Scientist: The site on our target, a DUF1330 domain-containing protein from Streptomyces, mixes aliphatic and aromatic side chains with charged ones, across helices, strands and loops. How does a 71-residue minibinder cover the greasy parts without stranding a charge?

The target sequence is MFYALNMFDVVDLEKYLAYFRRLPEVAPRYGGRMAAFGRFRDNVAGDLAPRQVLFLVEWDSEEAFNRFRDDPELADLHPLRESGTASYVWQTFDGSDMSDPTDVSLEDVLAVLKP

The starting binder is MTERQKARSAMVVIYEEGFSWMYKTGKYELENNPELSEEEREEIKKEMEILYKLWKKYEKEAYELVEEIKQ

A model of the two together, with the target as the first chain:
Amino acid sequence: MFYALNMFDVVDLEKYLAYFRRLPEVAPRYGGRMAAFGRFRDNVAGDLAPRQVLFLVEWDSEEAFNRFRDDPELADLHPLRESGTASYVWQTFDGSDMSDPTDVSLEDVLAVLKP
Amino acid sequence: MTERQKARSAMVVIYEEGFSWMYKTGKYELENNPELSEEEREEIKKEMEILYKLWKKYEKEAYELVEEIKQ
Repeated sequence: MFYALNMFDVVDLEKYLAYFRRLPEVAPRYGGRMAAFGRFRDNVAGDLAPRQVLFLVEWDSEEAFNRFRDDPELADLHPLRESGTASYVWQTFDGSDMSDPTDVSLEDVLAVLKP
Repeated sequence: MTERQKARSAMVVIYEEGFSWMYKTGKYELENNPELSEEEREEIKKEMEILYKLWKKYEKEAYELVEEIKQ
């Protein structure tokens, strides 16, 4: 599993709609699925300024996400997204399969953090 | 946009995009996964019926909000 976190404000609704109405047609072919979505509730702690929208997208792999992000046939989508939104956060995370019989050990975590 | 329109914009984006994406994921599975059992296919179709109705509801609200903002 590979997760892409999207948080943003909508500043031009019509442009953002033009972007995302094409996205559900395309993203499943690249292995993209909507894992969760929500609206900002409250900032409990931390310095991150709030964003109104949360989309957590699950991808089959980092390679699948990169194919979607970098596909020249989809290049016109990114300007629409950028012009329709503000304060956009687009961050990626490795997912854990909690049904896996092996636990993530501290040793494994430290190996990933070393240069 | 007014503050109320901004809040409504976030809501219609969240629900129209979320439900349409979930619907289209189900459609892609039905068309491209030969390993689905008949029972699995029927469950996906039932979910898609609910998702389609929700998708189209928020699509309409988003269209109306775009027109309201243009005034």

Colleague: Every structure and outcome here is computed by a prediction model, and no binding has been measured. At the start, the binder's first helix runs across target Y16, F20, F37 and F55, with its W21 near target P24 and M34. Its second helix covers target L13 and L17. Salt bridges join binder E16, K24 and K70 to target R21, E25 and E14, respectively. Each step makes a swap in the running best and is compared with it.

Scientist: What does Y63D, in the binder's second helix, do?

Colleague: It is predicted to stabilize the complex. The tyrosine only grazes target R21, whereas the aspartate forms a salt bridge with it. A carboxylate complements the positive guanidinium group, which probably explains the gain. Binder W21 also shifts its contacts from target L23 to W59. D63 is carried forward.

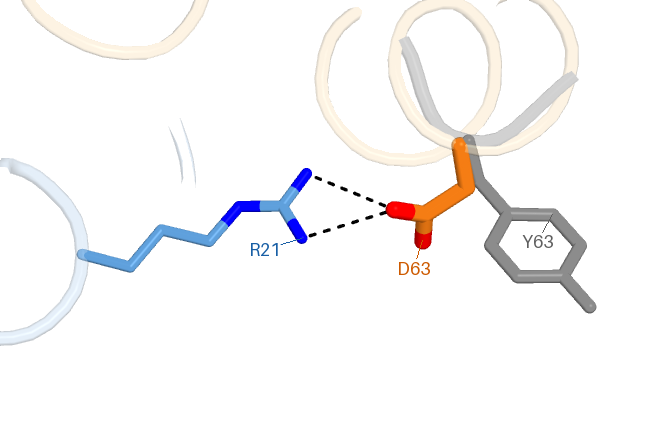
Binder swap Y63D near target R21, with the old side chain in gray, the new one in orange and target residues in blue. Only one of the repeated predictions is pictured each time, with dashes for its possible hydrogen bonds; only those that persist from model to model count as bonds in the text.

Scientist: And T25A, in the first helix?

Colleague: That ranks higher and joins the running best. The threonine rests against target R33, while the alanine just brushes target P28. Binder W21 gives up its hydrogen bond to the backbone of target G32 but gains contact with target L23 and P24. The smaller residue may let the tryptophan settle differently, and alanine also suits a helix better than threonine does.

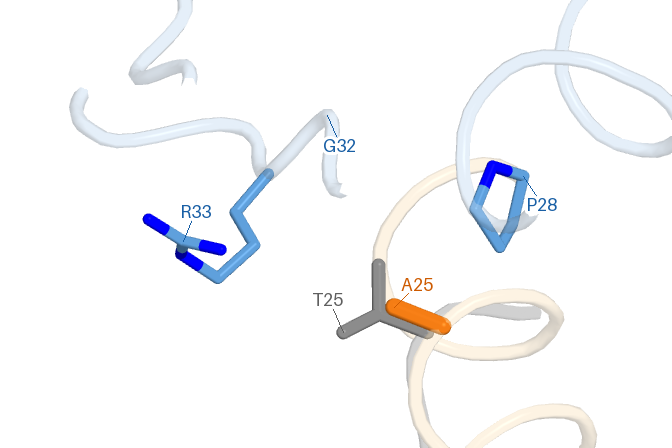
Binder swap T25A with target P28, G32 and R33.

Scientist: What about S9D, earlier in that helix?

Colleague: The predicted effect is strongly negative. Both residues lie against target V10 and L13, so the swap puts a charge beside hydrocarbon, where shedding water is probably costly. Binder I69 also loses contact with target L13, and binder K24 no longer nestles against target E25. The serine stays.

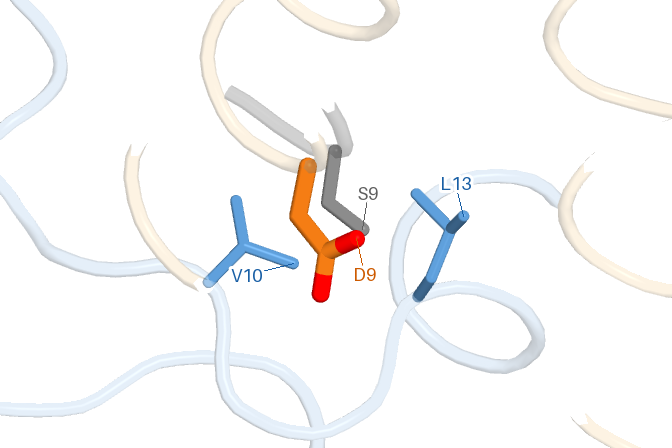
Binder swap S9D with target V10 and L13.

Scientist: How does L65D, in the second helix, fare?

Colleague: The modelled interface deteriorates sharply. The leucine covers part of target L13, but the aspartate keeps no consistent contact with the target. Other contacts go too, including that between binder V13 and target V10. A short, charged side chain seems a poor substitute in this nonpolar patch.

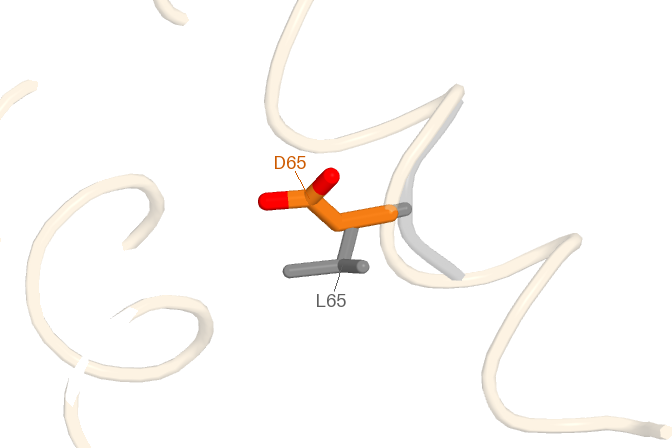
Binder swap L65D, with the old binder superimposed on the new pose and no target residue near enough to draw.

Scientist: What happens with K70M, near the binder's C-terminus?

Colleague: It ranks lower. The lysine forms a salt bridge with target E14, which the methionine hardly reaches. Methionine is also long and flexible but is neutral, so the missing charge pair is the likely cost.

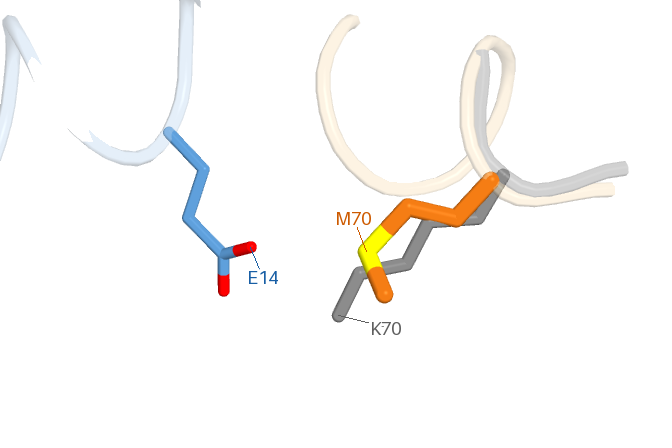
Binder swap K70M with target E14.

Scientist: And V66I, one helical turn back?

Colleague: The calculation disfavors it. The isoleucine keeps the valine's contacts with target L13 and E14 and reaches target L17 as well, but binder I69 comes away from target L13. The extra carbon may displace neighboring packing, so touching more of the target from one position need not help overall.

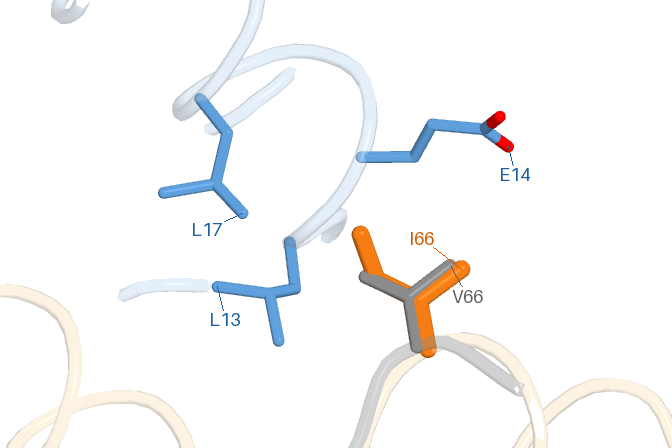
Binder swap V66I with target L13, E14 and L17.

Scientist: What does E59Y, also in the second helix, give?

Colleague: The predicted effect is negative. The glutamate is only in glancing contact with target R21, while the tyrosine lies against it and makes a hydrogen bond involving the backbone. Those contacts don't explain the result. Possibly a negative charge near the arginine helps even without a salt bridge.

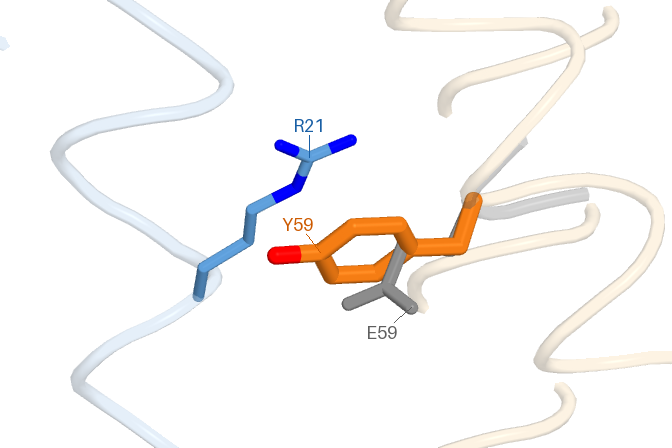
Binder swap E59Y with target R21.

Scientist: Back at binder position 65, how about L65I?

Colleague: That is predicted to destabilize the complex greatly. The isoleucine still touches target L13, and the contact that disappears is a distant one, between binder W21 and target W59. This hardly accounts for so large an effect. Isoleucine branches closer to the backbone than leucine, so I suspect that shape matters here as well as hydrophobicity.

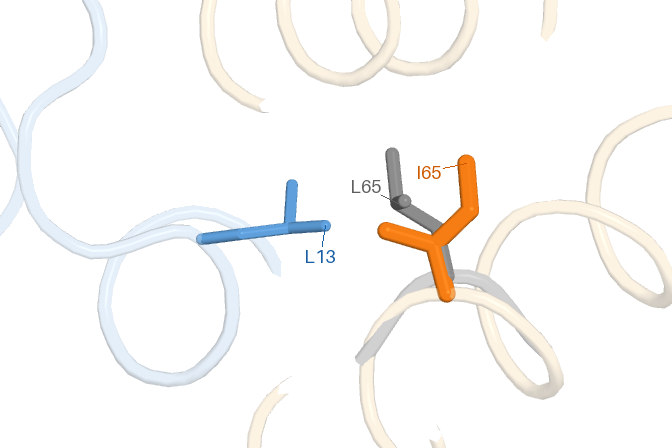
Binder swap L65I with target L13.

Scientist: What comes of E17D, in the middle of the first helix?

Colleague: It ranks far lower. The glutamate hydrogen-bonds to target Y16 and lies against target Y16, F20 and F55. The aspartate keeps the hydrogen bond and both phenylalanine contacts but loses the packing with the tyrosine. Binder W21 regains its hydrogen bond to target G32, without rescuing the design. Glutamate's extra methylene probably lets it fit among the rings while placing its carboxylate comfortably.

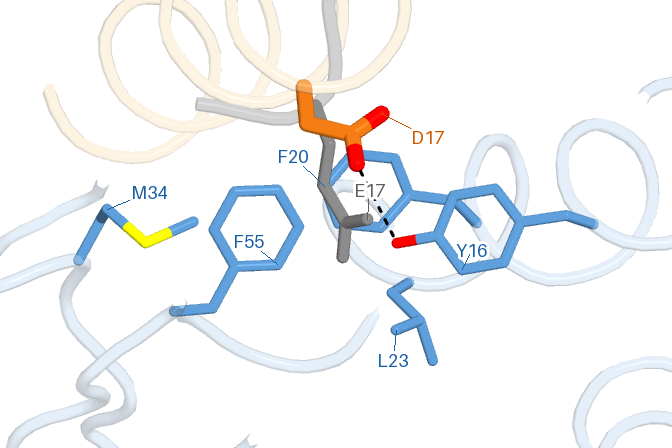
Binder swap E17D with target Y16, F20, L23, M34 and F55.

Scientist: And next door, E16K?

Colleague: The calculation strongly disfavors it. The glutamate sits against target F20 and forms a salt bridge with target R21. With lysine, the model cannot place the binder reliably, so the new contacts are unknown. Replacing an attraction to the arginine with a repulsion is a plausible cause.

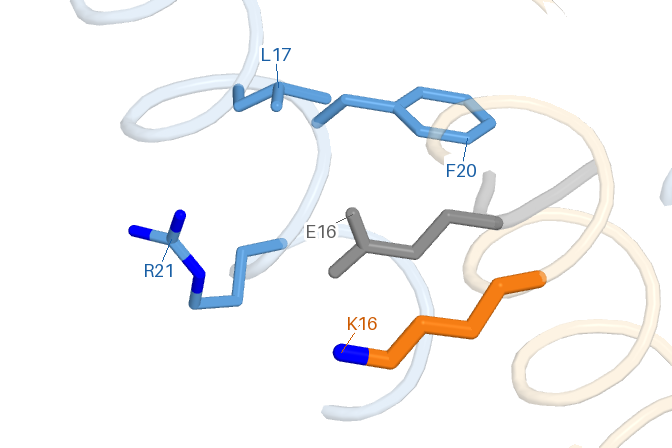
Binder swap E16K with target L17, F20 and R21.

Scientist: What about K24F, toward the end of the first helix?

Colleague: The modelled interface improves, and F24 enters the running best. The lysine touches target P24 and E25 and forms a salt bridge with the latter. The phenylalanine keeps both neighbors without the bridge, while binder W21 loses contact with target L23, G32 and W59. Aromatic rings often sit well against proline, which may outweigh a charge pair that has to compete with water.

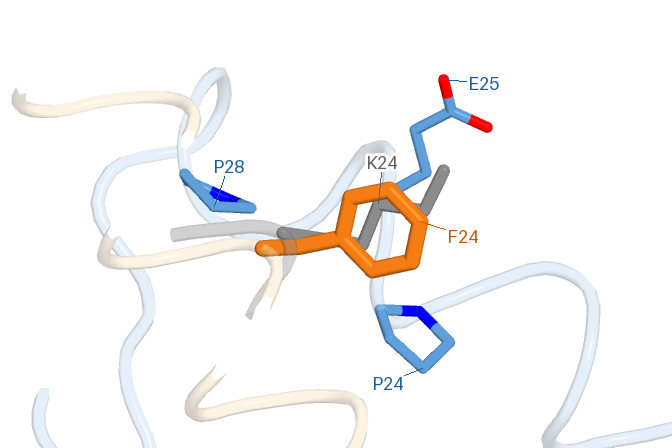
Binder swap K24F with target P24, E25 and P28.

Scientist: How does the same side chain do in the second helix, as L65F?

Colleague: It is predicted to destabilize the complex. The ring meets target L13, as leucine does, but the first helix's contacts rearrange. Binder V12 loses target L13 and binder V13 loses target V10 and F55, while binder E17, W21 and M22 gain contacts with the target's strands. The bulk may be nudging that helix aside. Together with the aspartate and isoleucine results, this suggests a need for leucine's particular shape.

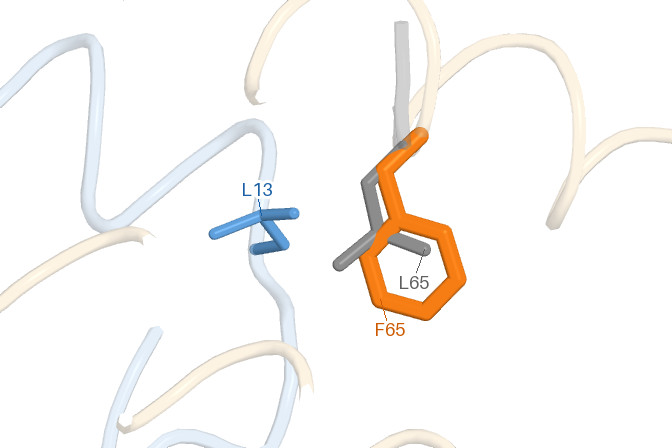
Binder swap L65F with target L13.

Scientist: What does I14V, in the first helix, do?

Colleague: The ranking is essentially unchanged. Valine meets the same strand residues as isoleucine, target F37, G38, R39 and V53. Both are nonpolar and branched near the backbone, and the extra carbon appears dispensable. With no gain, the running best keeps I14.

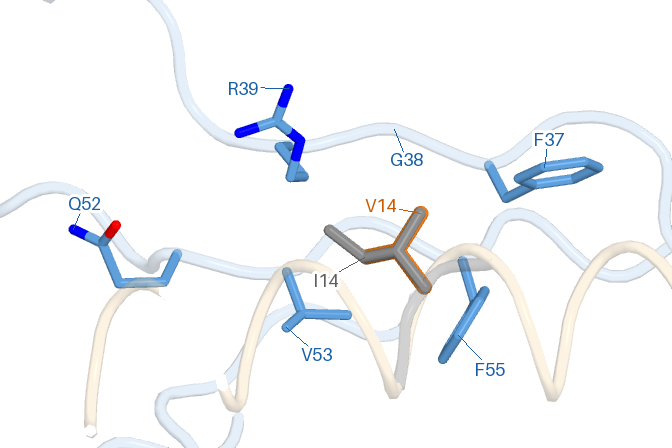
Binder swap I14V with target F37, G38, R39, Q52, V53 and F55.

Scientist: And A62K, in the second helix?

Colleague: The modelled interface deteriorates badly. Like the alanine, the lysine touches target L17, but it also brings a positive charge close to target R21. Binder E16 and D63 both lose their salt bridges to that arginine. Both the bulk and the charge could be disturbing this arrangement.

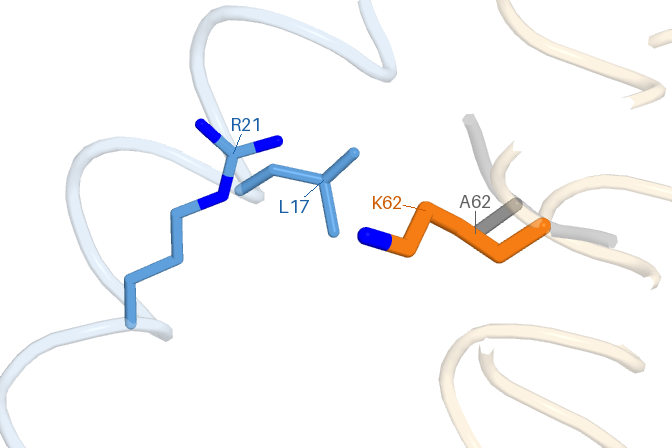
Binder swap A62K with target L17 and R21.

Scientist: What about A10M, early in the first helix?

Colleague: It ranks lower. The alanine touches target Q52, and the methionine extends to target R39 too. Binder E17, W21 and M22 gain strand contacts, but binder S9 and V13 lose target V10, and the valine also leaves target F55. The longer side chain may lever this end of the helix away.

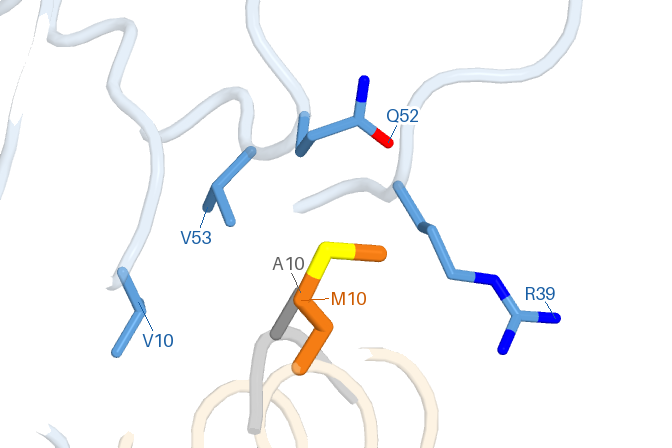
Binder swap A10M with target V10, R39, Q52 and V53.

Scientist: Returning to binder position 62, what does A62V give?

Colleague: The predicted effect is large and negative. The valine contacts target L13 in place of the alanine's partner, target L17. Binder V12 loses target L13 and binder V13 loses target F55, despite gains elsewhere, such as binder M1 meeting target D12. Since neutral valine and charged lysine both fare poorly, limited space is a likely common cause.

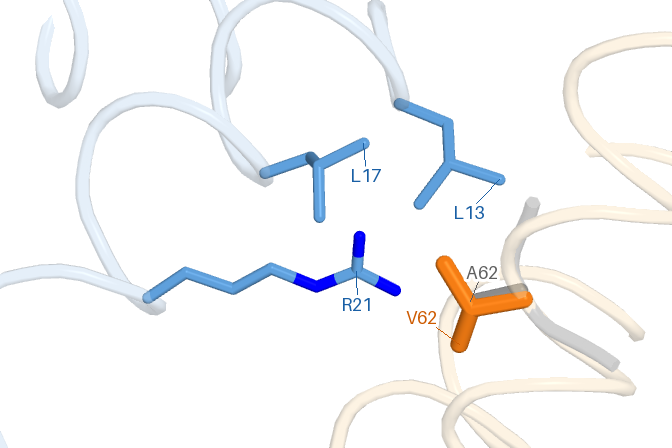
Binder swap A62V with target L13, L17 and R21.

Scientist: And E16I, in the first helix?

Colleague: It ranks much lower. The isoleucine keeps the contact with target F20 but cannot form the salt bridge to target R21, which pairs with binder E59 instead. Binder Y15, F19 and M22 all come away from target F37. Considering the lysine result too, the glutamate probably helps hold this helix in position through its charge.

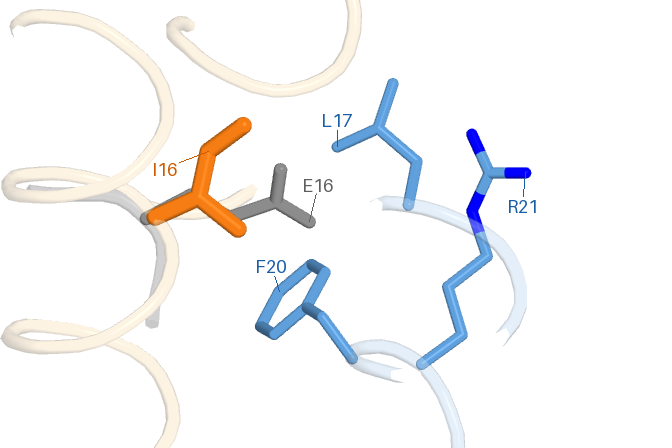
Binder swap E16I with target L17, F20 and R21.

Scientist: Which design comes out best overall?

Colleague: The one combining Y63D, T25A and K24F. It ranks far higher than the start, and its interface is predicted with confidence.

Its sequence is MTERQKARSAMVVIYEEGFSWMYFAGKYELENNPELSEEEREEIKKEMEILYKLWKKYEKEADELVEEIKQ

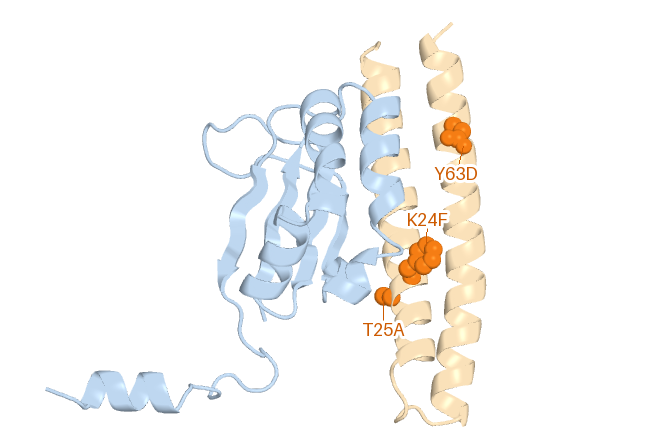
The whole final complex, with the target in pale blue, the binder in pale orange and the side chains that differ from the start as orange spheres.

Scientist: So what does this target want from a binder?

Colleague: The predictions favor acidic partners for target R21, with glutamate at binder position 16 and aspartate at 63, and a lysine at 70 for target E14. Binder position 17 does better with glutamate than aspartate among the target's aromatic rings. Near the target's prolines, phenylalanine at binder position 24 and alanine at 25 are favored.

Around target V10, L13 and L17, the calculation prefers a close, uncharged fit from binder S9, A62, L65 and V66. On the strand side, it favors a small residue at binder position 10 and accepts isoleucine or valine at 14. Binder V13, W21 and the residues around target F37 also carry the modelled interface, though no swap tests them directly.

The predictions argue against acids facing target V10 and L13, positive charge near target R21, and extra bulk at binder positions 10, 62, 65 and 66, even when it appears to add contact.